The starting design is a 67-residue helical minibinder set against an ABM domain-containing protein from Bacteroidales.

Target sequence: MIVITRNMKVAKDFTNRVIEDLSHPSAVSKAEGFIRRDVLINRDAEDFDIIKMIIYWENKESLTKWHGSKEHQQGHIERHKQQKESGKEPINRKALNLTIEEYEVVYSLLAE

Starting binder: QELSDEELEEEYIKMEKYARRLFRKYANQGITINEIADMVEEKYPLLAEIILDVVADIVEENPPYLQ

Folding the sequences together gives this model.
């Protein structure tokens, strides 16, 4: 089991727009080996918020297979079209300060 | 701007191939996600809204090189 983290540091007046953009259904929910995706927020700092997208996969092979799929490609294209049709102002993607990390899950304690 | 569905798909494929080529070229040189996205956007400005997500996907396949 692996965990991908997409880590973002955003100005507080940008936070709600970013959360809205990340909080959507996706065809990835049907992909083989996909487990879970969460959007997390930390608001402790005065000048910025931290947003994390935490993505759980059974293994790296499943992640790679999904990225190479036609359904994944079509998902990006469809989101582009929807954003254009919405008339909403585009998010300044550079202001996300995006970083990406990968972790191996070595232990899990689950609720009973 | 009104690209047909076929034209948009073709443009996407070209953009993704270019992004992967840039990643292969620069990954071991400390390049950032934003820097790759800037170079891709310069060549494919019509797809600017999704370029970061595409670069992020490429980095997720090889995360140790881009932070």
């Amino acid at each position: 089991m692996i965990v991908i983290t997409r880590n973002m540091k955003v100005a507080k007046d940008f936070t709600n727009r970013v959360i809205e953009d990340l909080s959507h259904p996706s065809a990835v929910s049907k992909a083989e080996g996909f487990i879970r995706r969460d959007v997390l927020i930390n608001r402790d700092a005065e000048d910025f918020d931290i947003i994390k997208m935490i993505i759980y996969w059974e293994n790296k092979e499943s992640l790679t297979k999904w990225h190479g799929s036609k359904e994944h490609q079509q998902g990006h294209i469809e989101r582009h079209k929807q954003q254009k049709e919405s008339g909403k102002e585009p998010i300044n993607r550079k202001a996300l300060n995006l970083t990406i990390e990968e972790y191996e899950v070595v232990y899990s304690l689950l609720a009973e | 701007q009104e690209l047909s569905d076929e034209e948009l798909e073709e443009e996407y494929i070209k953009m993704e191939k270019y992004a992967r080529r840039l990643f292969r070229k620069y990954a071991n040189q400390g390049i950032t996600i934003n820097e790759i996205a800037d170079m891709v956007e310069e060549k494919y400005p019509l797809l600017a809204e999704i370029i970061l997500d595409v670069v992020a996907d490429i980095v997720e396949e090889n995360p140790p090189y881009l932070q």

The binder's first helix lies along the target's helical stretch from Lys70 to Lys81, and its second meets target Lys94, Leu98 and Ile100. The following loop passes target His80 and Pro90, while the third helix brings acidic side chains to target Arg6, His67, His72 and His76. Every structure and binding outcome here is computed, and none is measured.

The first variant changes binder leucine 46 to phenylalanine, in the loop, where the leucine only grazes target His80. When this replacement is introduced, the complex is predicted to be about as tight as before. The ring rests against target His80 and Lys84, apparently to little effect, so the starting design remains the current lead.

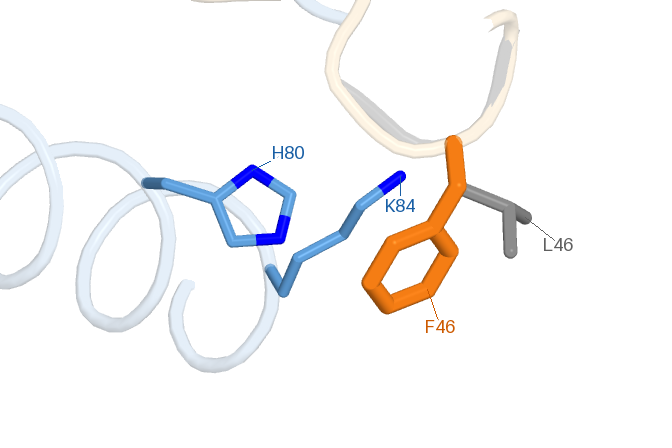
Leucine 46 to phenylalanine near target His80 and Lys84, with the old side chain gray, the new one orange and target residues blue. These views use one predicted model apiece and draw its polar contacts as dashes; a bond that most other predictions lack is treated as absent in the text.

In the first helix, isoleucine 13 to leucine alters a residue that brushes target Gln73. Once it is introduced, the binder is modelled as neither tighter nor weaker. Leucine makes fuller contact with Gln73, but moving a methyl branch probably changes little else.

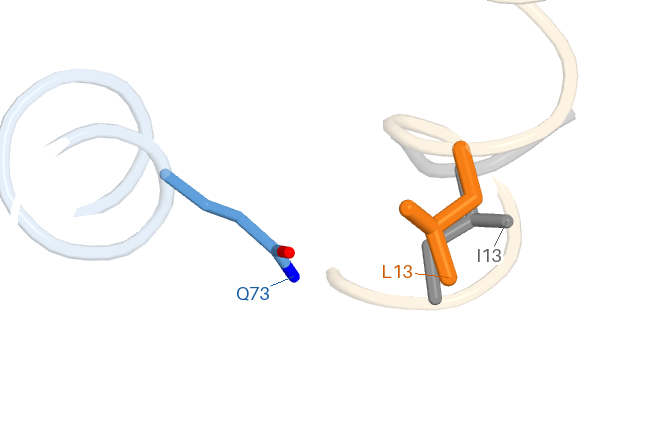
Isoleucine 13 to leucine beside target Gln73.

Glutamate 60 to arginine replaces a third-helix residue that lies against target Ile4, His67 and Ile100 and forms a salt bridge with Arg6. Applied to the current lead, it is predicted to strongly disfavor binding. The arginine keeps that packing and hydrogen-bonds to target His67, but puts a positive charge next to Arg6. Elsewhere, binder Glu9, Ile33 and Asn34 lose contacts. Repulsion between the arginines is a likely cause, and the replacement is dropped.

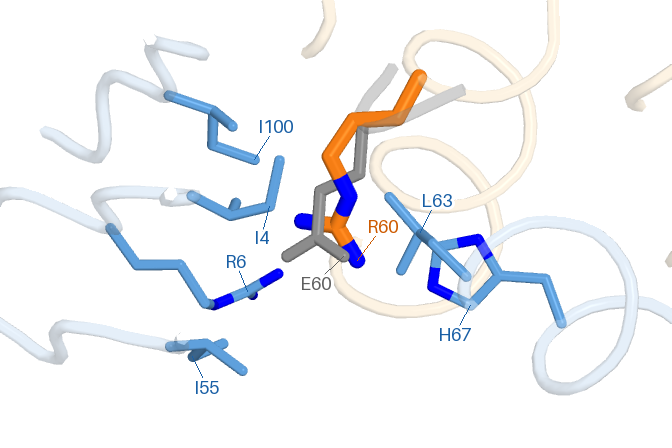
Glutamate 60 to arginine among target Ile4, Arg6, His67 and Ile100.

Glutamate 49 to tyrosine changes a loop residue that rests on target Pro90. This variant is computed to be probably tighter than the current lead, and takes its place. The tyrosine keeps Pro90, reaches target His80, Gln83, Lys84 and Glu89, and hydrogen-bonds to the backbone of Lys88. The gain may come from this wider reach, from removing a negative charge near target Glu89, or from both.

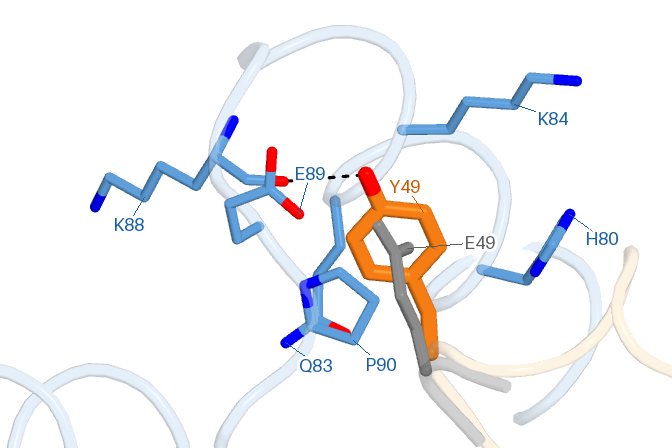
Glutamate 49 to tyrosine with target His80, Gln83, Lys84, Lys88, Glu89 and Pro90.

Glutamate 60 to alanine trims away the side chain that pairs with target Arg6 and contacts Ile4, His67 and Ile100. The variant's predicted affinity seems the same as that of the current lead. Alanine only skims this patch, so the salt bridge looks dispensable. That suggests the arginine's penalty comes from the charge or bulk it adds.

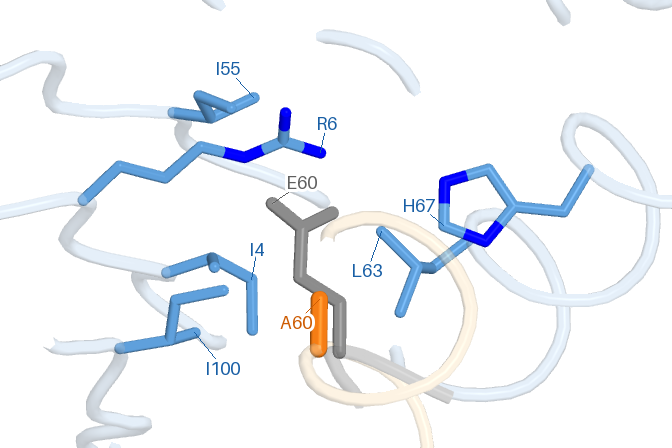
Glutamate 60 to alanine facing target Ile4, Arg6, His67 and Ile100.

Tyrosine 49 to asparagine removes the ring that spans the target from His80 to Pro90. Predicted affinity stays about the same, and the current lead keeps its tyrosine. Asparagine touches and hydrogen-bonds to target His80 and Gln83. An aromatic ring therefore seems unnecessary: what tyrosine and asparagine share, unlike glutamate, is a neutral side chain that engages those target residues.

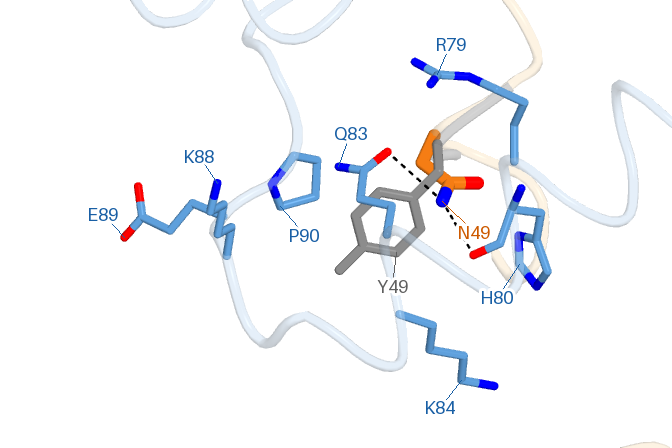
Tyrosine 49 to asparagine near target His80, Gln83, Lys88 and Pro90.

Glutamate 16 to glutamine neutralizes a first-helix residue at the fringe of target His67. With it in place, the modelled complex is essentially no different in strength. The glutamine is just as peripheral, which probably explains why the charge matters so little.

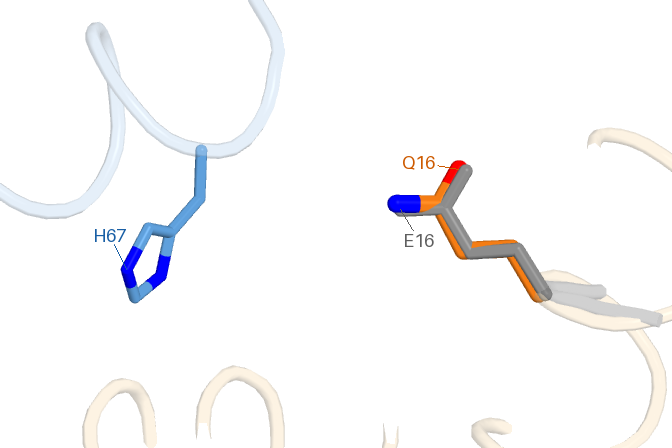
Glutamate 16 to glutamine near target His67.

In the second helix, glutamate 41 to aspartate shortens a side chain that forms a salt bridge with target Arg93. The binder is expected to become neither tighter nor weaker. Aspartate keeps the bridge and lies against the arginine, so either length of acid appears to serve.

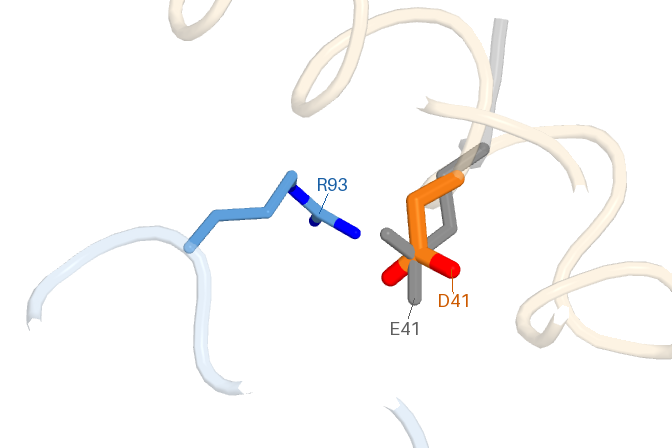
Glutamate 41 to aspartate beside target Arg93.

Aspartate 5 to glutamate lengthens the acid that pairs with target Lys81 near the start of the first helix. Applied to the current lead, it is binding-neutral in the prediction. The salt bridge persists, plausibly because the flexible lysine can adjust to either partner.

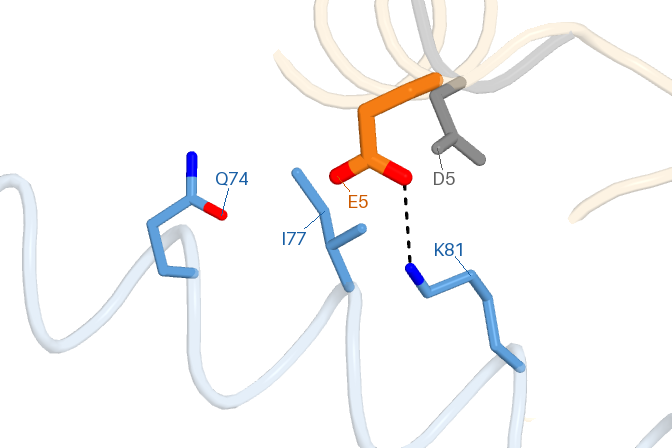
Aspartate 5 to glutamate with target Gln74, Ile77 and Lys81.

Alanine 48 to asparagine puts an amide at a loop position touching target Pro90. The prediction marks it as probably tighter than the current lead, and it is carried forward alongside Tyr49. Asparagine touches the same proline, while binder Leu47 gains contact with target His80 and binder Asn34 loses contact with target Arg93. A subtle resettling of the loop is possible, but the contacts do not clearly explain the gain.

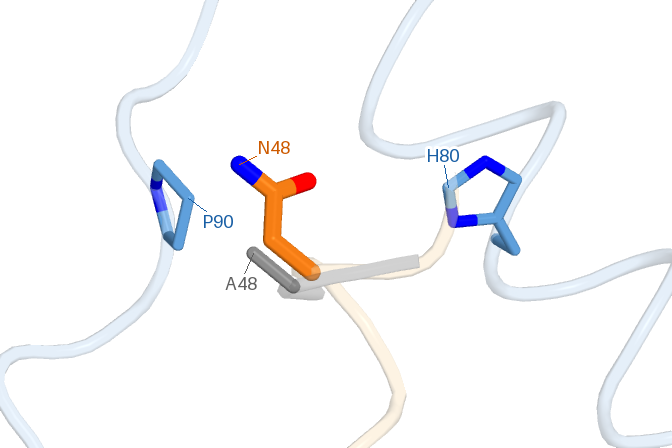
Alanine 48 to asparagine near target His80 and Pro90.

Proline 63 to valine changes a residue in the binder's tail that leans on target Glu102. Its computed affinity appears to match that of the current lead. Valine also reaches target Glu101, though a nonpolar side chain probably gains little from such acidic neighbors.

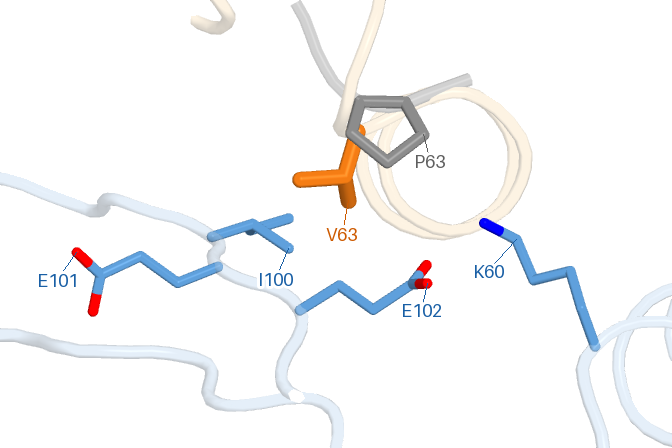
Proline 63 to valine with target Lys60, Ile100, Glu101 and Glu102.

Glutamate 9 to proline replaces a first-helix residue that forms a salt bridge with target Lys70, hydrogen-bonds to Gln73 and touches Ile77. Predicted affinity holds level. Of these contacts, proline retains only Ile77, while binder Glu2 now meets target Lys84 and binder Asn48 hydrogen-bonds to target Arg93. The lost polar contacts may be worth little, or the new ones may offset them. Proline generally strains a helix, but no net cost shows here.

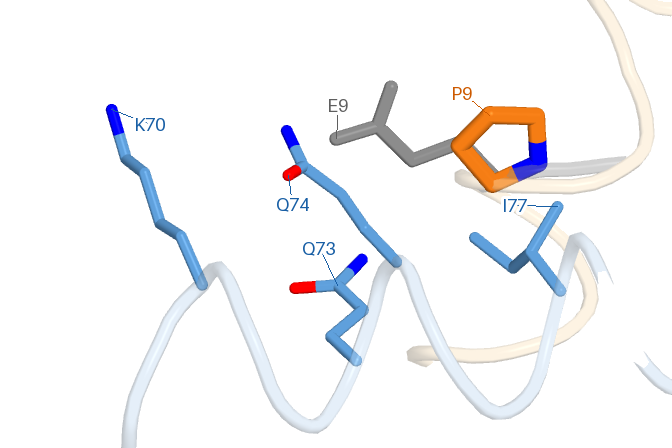
Glutamate 9 to proline opposite target Lys70, Gln73, Gln74 and Ile77.

Asparagine 34 to serine shrinks a second-helix residue lying against target Lys94. When it is introduced, the complex is predicted to be no tighter or weaker. Serine contacts target Arg93 instead, and binder Asp53 trades its contact with target His76 for a salt bridge to target Arg6. These shifts seem to balance out.

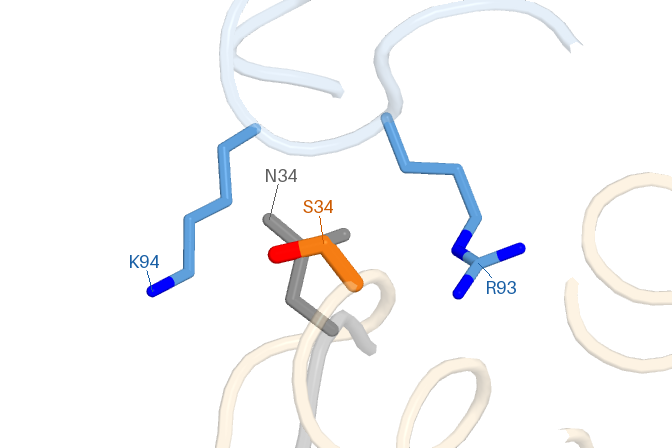
Asparagine 34 to serine beside target Arg93 and Lys94.

Glutamate 60 to alanine returns, now in a binder carrying Asn48, and again removes the acid that contacts target Ile4, Arg6, His67 and Ile100. Once it is introduced, modelled binding neither strengthens nor weakens. Alanine makes only glancing contact, and binder Glu61 picks up a backbone hydrogen bond to target Lys60 like the one Glu60 made. Again the salt bridge appears optional.

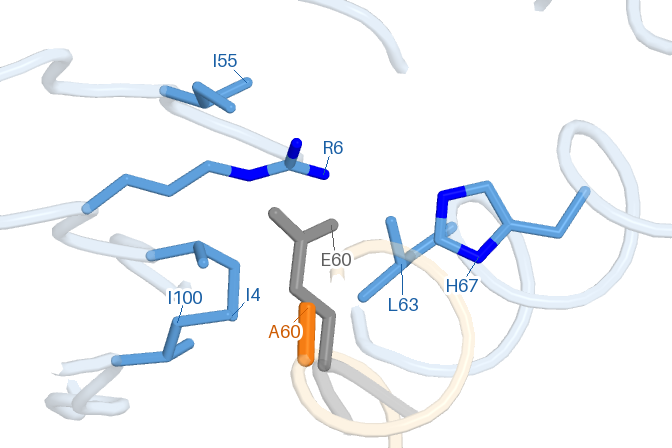
Glutamate 60 to alanine among target Ile4, Arg6, Leu63, His67 and Ile100.

Isoleucine 36 to leucine affects a second-helix position with no consistent contact with the target. Applied to the current lead, it is predicted to be neutral for binding. Leucine also stays off the interface and presumably fills a similar role within the binder.

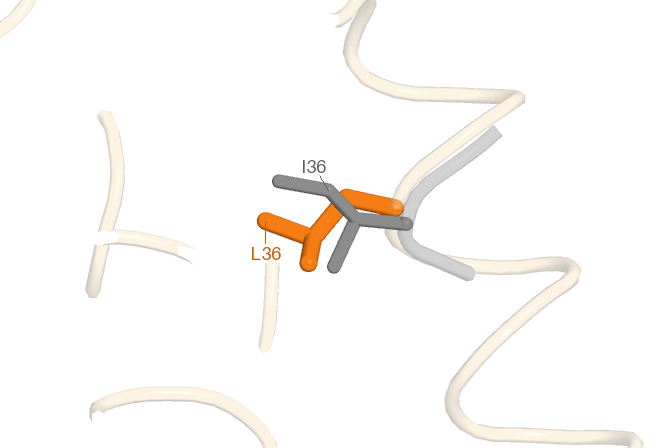
Isoleucine 36 to leucine, with no target residue near enough to be drawn.

Aspartate 57 to threonine replaces a third-helix residue that pairs with target Arg6, hydrogen-bonds to His72 and His76, and makes a backbone hydrogen bond to His67. In predicted binding, the variant is probably indistinguishable from the current lead. Threonine sits against target His67 and His72 and keeps the His72 hydrogen bond, but loses the salt bridge. New hydrogen bonds from binder Tyr12 to target His76 and from binder Glu60 to target His67 may compensate.

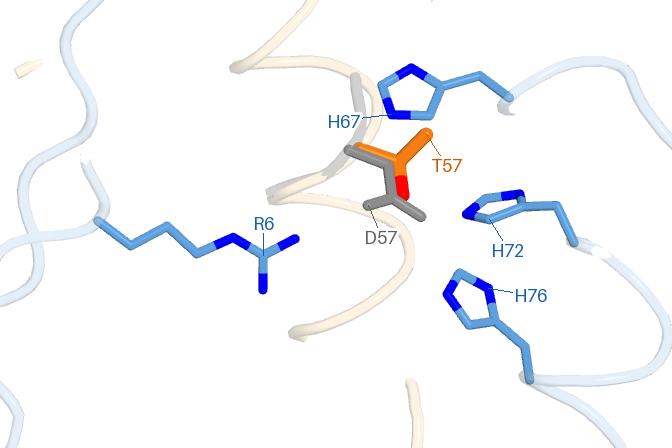
Aspartate 57 to threonine with target Arg6, His67, His72 and His76.

Leucine 8 to methionine changes a first-helix residue nestled against target Ile77, His80 and Lys81. Predicted affinity stays much the same. Methionine keeps Ile77 and His80 but lets go of Lys81, and binder Asn48 loses touch with target Pro90. Either hydrophobic side chain seems to cover this patch adequately.

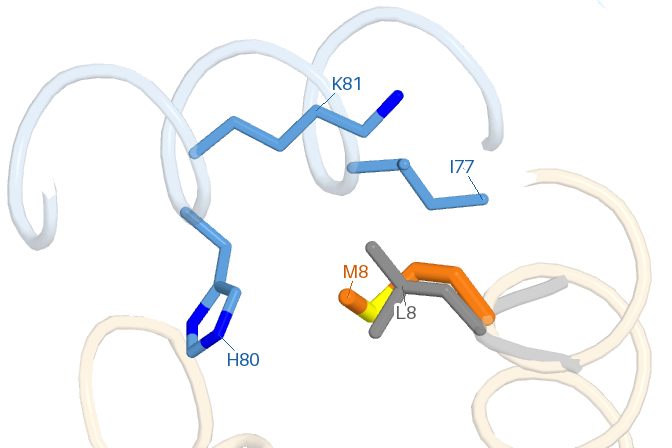
Leucine 8 to methionine against target Ile77, His80 and Lys81.

The best design overall carries glutamate 49 to tyrosine and alanine 48 to asparagine. It is predicted to bind far better than the starting design, and its interface is modelled with confidence.

Final binder: QELSDEELEEEYIKMEKYARRLFRKYANQGITINEIADMVEEKYPLLNYIILDVVADIVEENPPYLQ

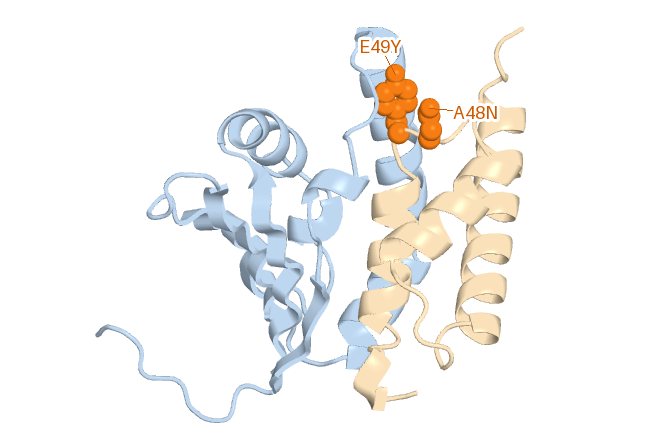
The final complex, with the target pale blue, the binder pale orange and the replaced side chains, Asn48 and Tyr49, as orange spheres.

Against this target, the predictions favor a binder loop fitted to the surface between target His80 and Pro90. Binder position 49 does best with a neutral, hydrogen-bonding side chain that reaches target His80 and Gln83, either tyrosine or asparagine, and position 48 does better with asparagine than alanine. Much of the remaining interface is nonpolar or aromatic packing: binder Leu8 and Tyr12 around target Ile77, binder Ile50 on target His76 and His80, and binder Ile33, Leu52 and Val59 over the patch formed by target Leu98 and Ile100.

Acids at binder positions 5, 9, 38, 41, 57 and 60 meet the target's lysines and arginines, although those at 9, 57 and 60 can each be given up singly without clear predicted cost. Conservative swaps at the edges bring little. The predictions argue against glutamate at binder position 49 and, most strongly, against arginine at position 60, where its positive charge sits beside target Arg6.